Q: What is the target, and where is the binding site?

A: It is a rhodanese-like domain-containing protein from Flavobacteriales. The site is mostly helical, with a few loop residues. Every structure and binding change here is a computer prediction, not a measurement.

Q: The target sequence is: MKQITPQELKAKIDNKEDFELIDVREIYEYEDYNINGKHIPLGEVMNNLDKIDTSKPVIFCCNSGKKSRAITIAVTKKLNSDNIYSLVGGVTNYYTEIEA

The starting 85-residue minibinder is: QITLARYNNLKEIILALFEYYLEQGIDEMPTLDDFYDFFDVDPDPPPPPPPGPDPDVLTEAELYQRIEAFWELLREEWRRRKRRQ

Backbone model:
């Protein structure tokens, strides 16, 4: 299972790289704070695989990284793709290390 | 409330994580509290509501029962497979 650090994600954003960030948290968590990812709640991802473009890096994020590791594993296996990543430490770690 | 379809999607994701950890030899089994968090439910649930009439929607009581049964089954399977490895 592949992972990406907050610093690596920041670099992709700053370099205007083509990637897809998917936030799998619930709507109330996403609306409170997010880093401008596409929002697909965890329980809806498997019904929305057609909305995930693996021709570019796909990065899943949640609050702490636990749920995003699980969905990264599941979708990697389901789509047989090596282009899927989990954000280490989730949006919480991104905020504290990048934006704070 | 949660639909049965959403429950099954979350269950599939947890099963994928479980099999991955076994394959990698990672000695880490999620706790019941981790399961509650995964399903976005409170570990200390309120009194159950009356059963709903819709068979495609789980009541909170049904959801908690299914989560706990699923966790117990995976915990027993985890212990069994770890002894074989």
């Amino acid at each position: 299972m592949k992972q990406i650090t907050p610093q690596e994600l920041k670099a992709k954003i700053d370099n205007k790289e083509d990637f897809e960030l998917i936030d799998v948290r619930e709507i109330y968590e996403y609306e409170d704070y997010n880093i401008n990812g596409k929002h697909i709640p965890l329980g809806e991802v498997m019904n929305n695989l057609d909305k995930i473009d693996t021709s570019k890096p796909v990065i899943f994020c949640c609050n702490s990284g636990k749920k995003s590791r699980a969905i990264t594993i599941a979708v990697t296996k389901k789509l047989n793709s090596d282009n899927i990543y989990s954000l280490v430490g989730g949006v919480t770690n991104y905020y504290t290390e990048i934006e704070a | 409330q949660i639909t049965l379809a959403r429950y099954n999607n979350l269950k599939e994701i947890i099963l994928a994580l479980f099999e991955y950890y076994l394959e990698q030899g990672i000695d880490e089994m999620p706790t019941l509290d981790d399961f509650y968090d995964f399903f976005d439910v409170d570990p200390d649930p309120p009194p159950p509501p009356p059963p709903g009439p819709d068979p495609d929607v789980l009541t909170e009581a049904e959801l908690y029962q299914r989560i706990e049964a699923f966790w117990e089954l995976l915990r027993e399977e985890w212990r069994r497979r770890k002894r074989r490895q």

In which direction does mutating the binder's Ile13 to Phe and Asp34 to Ala push predicted binding?

A: Sharply downward, with no reliable bound structure. Ile13, in the first helix, nestles among the target's Leu42, Met46, Ala70 and Ile71, where a ring may not fit. Asp34, in the second helix, forms a salt bridge with target Lys66 that alanine cannot. Either could be responsible. The start remains the baseline, the best design so far.

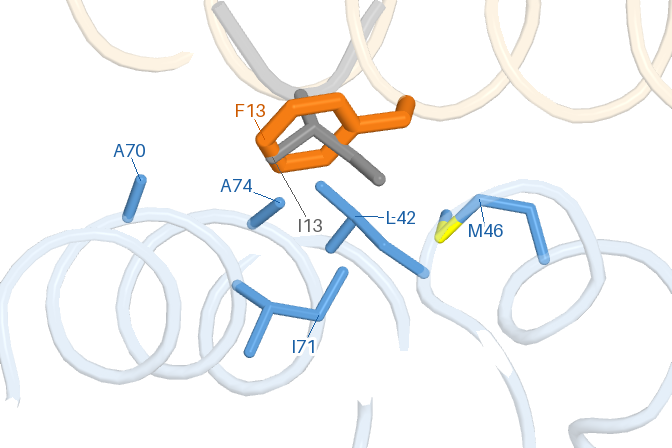
Ile13 to Phe near target Leu42, Met46, Ala70 and Ile71, with the old side chain gray, the new one orange and target residues blue. Only one of the repeated predictions is pictured each time, with dashes for its possible hydrogen bonds; some don't hold up in repeat predictions, and the text doesn't count them.

Q: Is the variant with Leu17 to Phe and Tyr21 to Trp a stronger or weaker binder than the baseline?

A: Far weaker in the prediction, again without a trustworthy complex. Leu17 rests against target Ala70, while Tyr21 has no lasting contact. Enlarging both may crowd this stretch of the first helix.

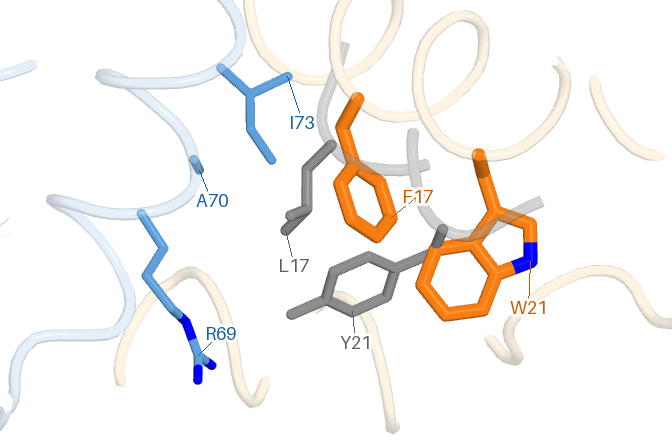
Leu17 to Phe and Tyr21 to Trp, with target Arg69, Ala70 and Ile73.

Q: Would it bind better or worse after Ala5 to Gln and Trp71 to His?

A: Better, by prediction. Ala5 makes no regular contact, but glutamine's longer, polar side chain hydrogen-bonds to target Asn47. That plausibly helps, although position 71, away from the interface in the third helix, could contribute indirectly. Both mutations join the baseline.

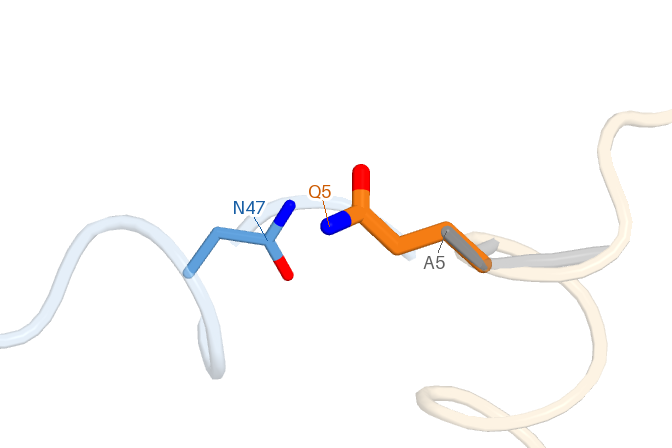
Ala5 to Gln, with target Asn47.

Q: How do Arg6 to Gln and Leu73 to Glu change binding?

A: They leave predicted binding about as is. Arg6 pairs with target Glu26 and leans on Gly43, whereas glutamine only grazes the target's Gly43 and Glu44. The salt bridge seems dispensable. Binder position 73 stays out of contact, and neither mutation is kept.

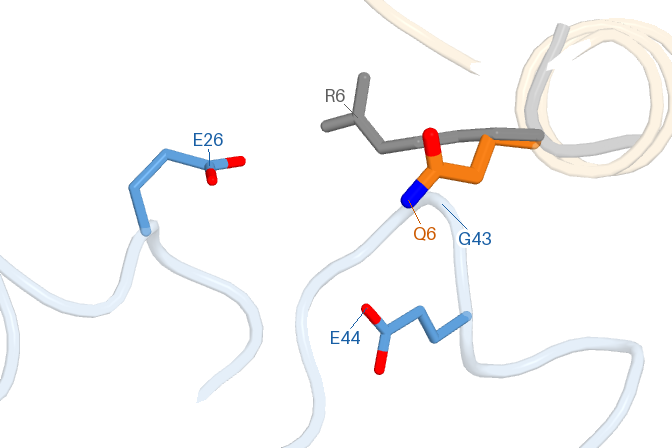
Arg6 to Gln, with target Glu26, Gly43 and Glu44.

Q: With Glu12 to Ala and Tyr20 to Gln, would the binder hold on more firmly?

A: No, less firmly, the model predicts. Alanine gives up Glu12's salt bridge with target Lys78 and its contact with target Met46. Glutamine still meets target Ile73, but loses tyrosine's packing and backbone hydrogen bond with target Met1. Either loss could matter.

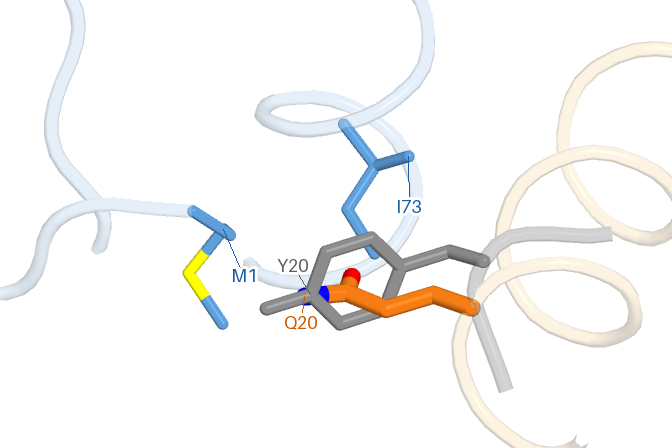
Tyr20 to Gln, with target Met1 and Ile73.

Q: Which way do Ala16 to Leu and Tyr21 to Asp push binding?

A: Upward, in the prediction. Leucine offers more nonpolar surface at the existing contact with target Ala74, which Ile13 now reaches too. Aspartate turns an unengaged position into a salt bridge with target Arg69. Both could help, and both enter the baseline.

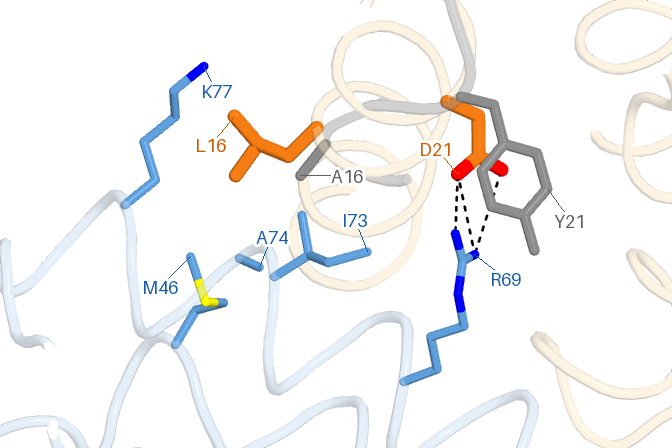
Ala16 to Leu and Tyr21 to Asp, with target Arg69, Ile73 and Ala74.

Q: Do Leu17 to Lys and Tyr20 to Met make a stronger or weaker binder?

A: A weaker one is predicted. Lysine lies against the target's Ala70 and Ile73, bringing charge to a nonpolar patch. Methionine keeps target Ile73 but lets go of Met1. The binder's Asp21 and Asp37 also lose their salt bridges, so the cause may be spread out.

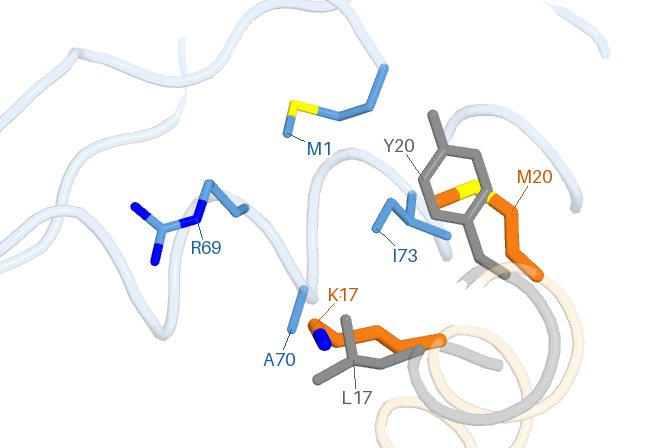
Leu17 to Lys and Tyr20 to Met, with target Met1, Ala70 and Ile73.

Q: Is binding better or worse after Asn9 to Ala and Tyr20 to Leu?

A: Much worse, as modelled, and the binder cannot be placed reliably. Asn9 and Tyr20 hydrogen-bond to the target backbone at Gly43 and Met1, respectively. Neither replacement side chain can do that, which may loosen the first helix at two widely spaced points.

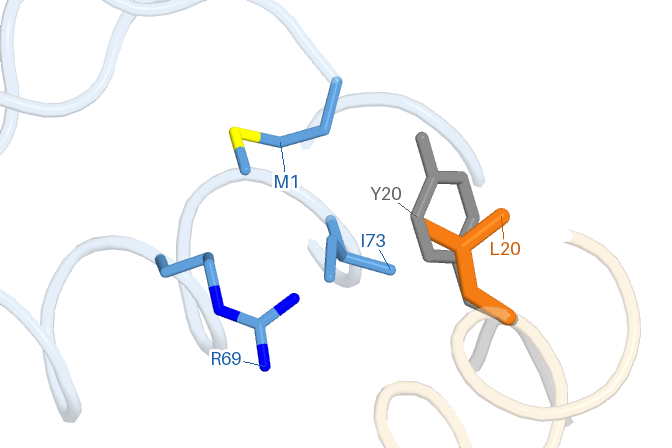
Tyr20 to Leu, with target Met1, Arg69 and Ile73.

Q: What do Leu10 to Tyr and Asp34 to Glu do to binding?

A: They erode predicted binding. Tyrosine keeps leucine's contacts with target Leu42 and Gly43. Glutamate retains the negative charge yet only brushes target Lys66, so length may matter there. The binder's Asp37 and Asp40 lose interactions too, and tyrosine's bulk cannot be ruled out.

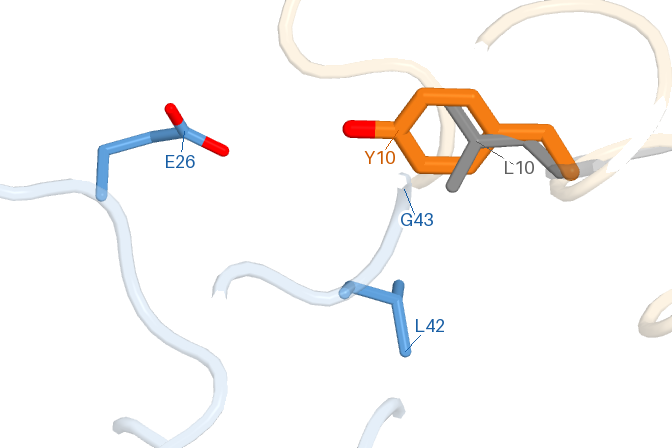
Leu10 to Tyr, with target Glu26, Leu42 and Gly43.

Q: Would Asp37 to Ser and Phe38 to Trp give a firmer hold?

A: No, the predicted hold is about as firm as before. In the second helix, serine preserves the backbone hydrogen bond to target Lys67 and replaces the salt bridge with another hydrogen bond. Tryptophan stays against that lysine but loses phenylalanine's contacts with target Leu42 and Ala70. Neither is kept.

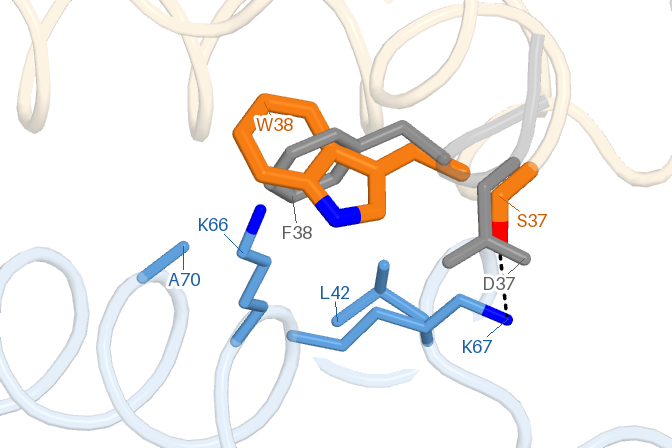
Asp37 to Ser and Phe38 to Trp, with target Leu42, Lys67 and Ala70.

Q: Where do Arg6 to His and Leu10 to Thr push binding?

A: Nowhere much; the prediction stays put, as does the baseline. Histidine touches target Gly43 without the bridge to Glu26, and the smaller threonine only skims the target's Leu42 and Gly43. This part of the first helix appears tolerant.

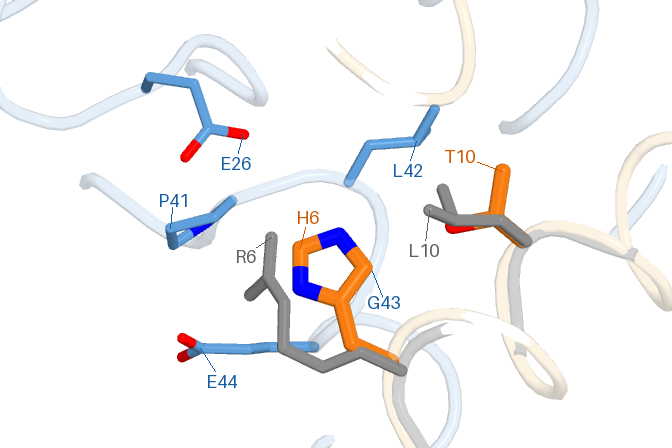
Arg6 to His and Leu10 to Thr, with target Glu26, Leu42 and Gly43.

Q: Is the variant with Tyr20 to Arg and Asp34 to His stronger or weaker?

A: Weaker, by prediction. Arginine retains target Ile73 but not Met1, and histidine parts from target Lys66. The salt bridges of binder Asp21 and Asp37 go too. Extra packing by Asn9 and Leu17 apparently cannot compensate.

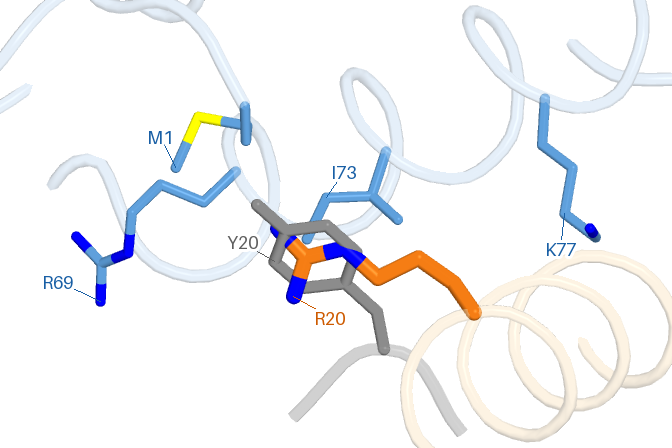
Tyr20 to Arg, with target Met1, Arg69 and Ile73.

Q: Would it bind better or worse after Arg6 to Glu and Asp40 to Gly?

A: Neither; predicted binding is similar, so the baseline stands. Glu6 loses the salt bridge and sits near target Glu44, a like charge. In the binder's loop, glycine removes Asp40's hydrogen bond to target Tyr28, but also its likely repulsion from target Glu26. These effects may cancel or simply be small.

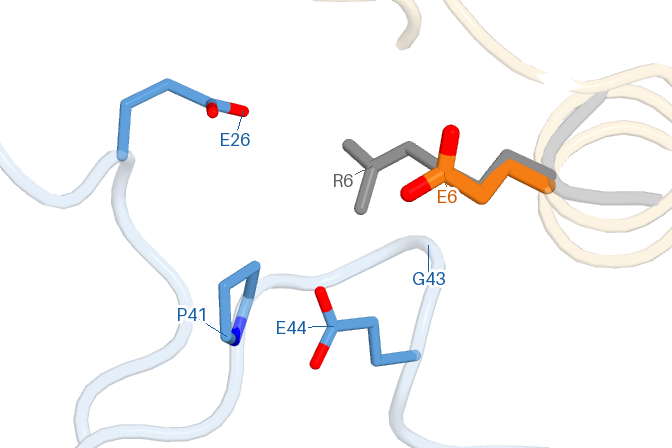
Arg6 to Glu, with target Glu26, Gly43 and Glu44.

Q: How do Ile26 to Ala and Pro49 to Glu affect binding?

A: They greatly boost predicted binding. Both are loop positions. Ile26 only grazes target Arg69, and neither new residue has a persistent contact, so the contacts do not explain the gain. Both mutations are carried into the baseline.

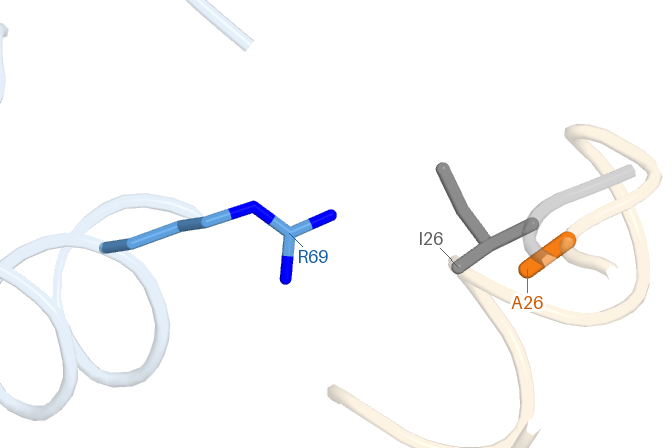
Ile26 to Ala, with target Arg69.

Q: Would the binder hold more firmly with Leu17 to Asn and Asp21 to Pro?

A: No, less firmly, as computed. Asparagine gains a hydrogen bond to the backbone of target Ala70, but puts a polar group on nonpolar surface. Proline removes the bridge to target Arg69 and may distort the helix. A new pairing of binder Glu19 with target Lys77 does not rescue the design.

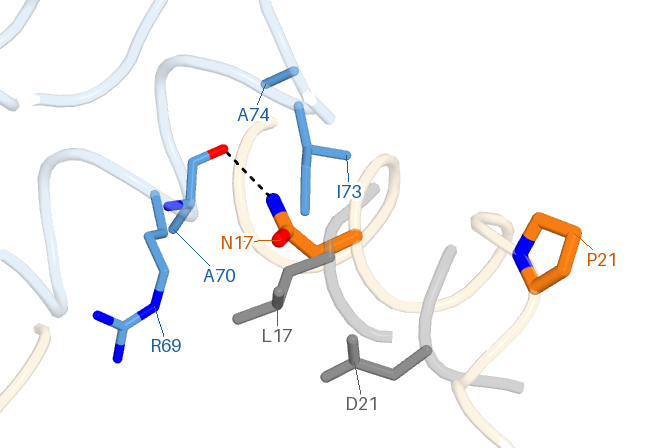
Leu17 to Asn and Asp21 to Pro, with target Arg69, Ala70 and Ile73.

Q: In which direction do Leu16 to Gln and Asp37 to Leu move binding?

A: Neither way appreciably, in the prediction. Glutamine keeps target Ala74 but loses leucine's contact with Lys78. Leu37 trades polar bonds for packing against target Lys66 and Lys67, whose long carbon chains can suit a nonpolar neighbor. The baseline is unchanged.

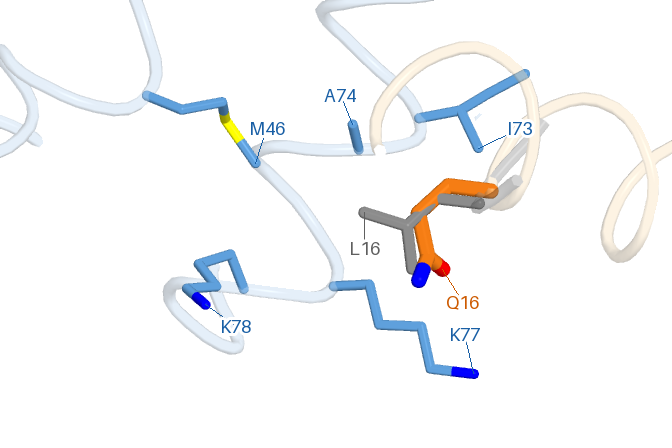
Leu16 to Gln, with target Ala74, Lys77 and Lys78.

Q: Do Glu12 to Arg and Asp40 to His give a stronger or weaker binder?

A: Weaker, according to the model. Arginine still touches target Met46, but faces target Lys78 with a like charge instead of forming a salt bridge. His40 looks favorable, shedding the negative charge near target Glu26 and hydrogen-bonding to Tyr28. The charge reversal is the likelier cause.

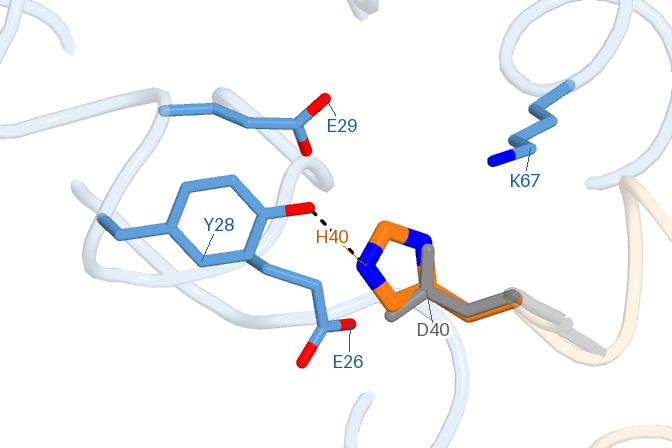
Asp40 to His, with target Glu26 and Tyr28.

Q: Is binding better or worse after Leu16 to Met and Asp21 to Ala?

A: Worse, the prediction suggests. Methionine keeps target Ala74 and Lys78 and adds Lys77, while alanine forfeits the bridge to target Arg69. That loss is the main suspect, though the binder's Tyr20, Asp37 and Phe38 also lose interactions.

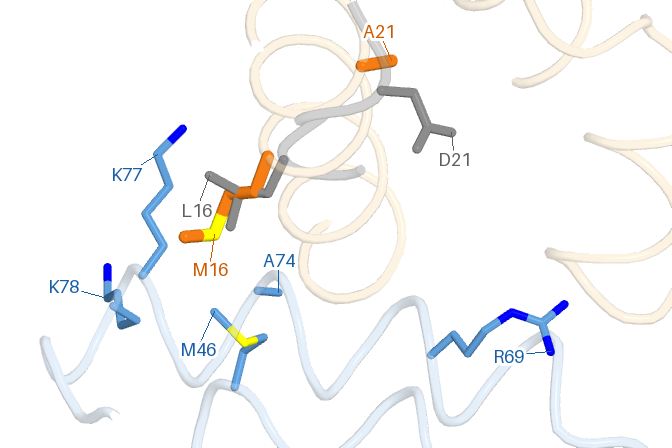
Leu16 to Met and Asp21 to Ala, with target Arg69, Ala74, Lys77 and Lys78.

Q: What effect do Leu16 to Ile and Leu17 to Met have on binding?

A: They leave predicted binding much as it is. Isoleucine keeps target Ala74, exchanging Lys78 for Ile73 and Lys77. Methionine rests on target Ala70 as leucine does. Similarly sized nonpolar side chains seem acceptable here, but neither is kept.

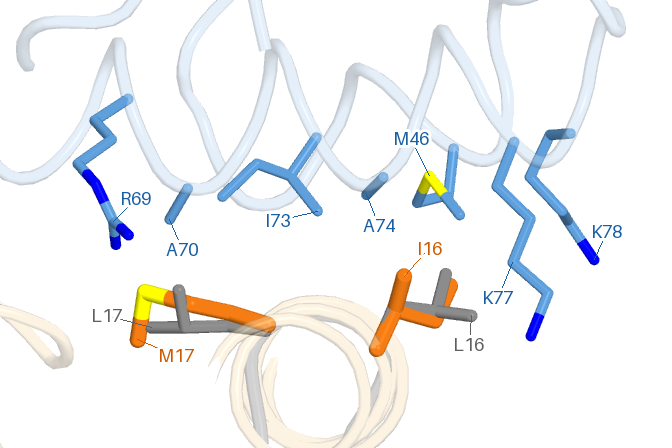
Leu16 to Ile and Leu17 to Met, with target Ala70, Ile73, Ala74 and Lys77.

Q: Which design is best overall?

A: It carries Ala5 to Gln, Ala16 to Leu, Tyr21 to Asp, Ile26 to Ala, Pro49 to Glu and Trp71 to His. It is predicted to bind far better than the start, with a confidently modelled interface.

Its sequence is: QITLQRYNNLKEIILLLFEYDLEQGADEMPTLDDFYDFFDVDPDPPPPEPPGPDPDVLTEAELYQRIEAFHELLREEWRRRKRRQ

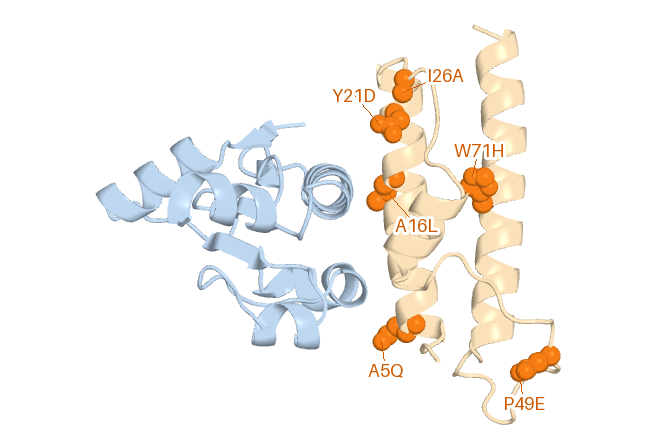
The final complex, with the target pale blue, the binder pale orange and side chains that differ from the start as orange spheres.

Q: What does this target want from a binder?

A: Every trial pairs mutations, so single positions are judged by inference. The predictions favor a first helix with an aliphatic center: Ile13 among target Leu42, Met46, Ala70 and Ile71, medium-sized nonpolar residues at 17 and, less strictly, at 16. Around it they favor hydrogen bonds from Gln5, Asn9 and Tyr20, and acidic Glu12, Asp21 and Asp34 facing target Lys78, Arg69 and Lys66, respectively.

Binder positions 6, 37, 38 and 40 look more forgiving, and the loop pair Ala26 and Glu49 is favored for reasons that remain unclear. The predictions argue against aromatic bulk at 13 or 17, polar or charged residues at 17, replacing Tyr20, and disturbing those acidic side chains.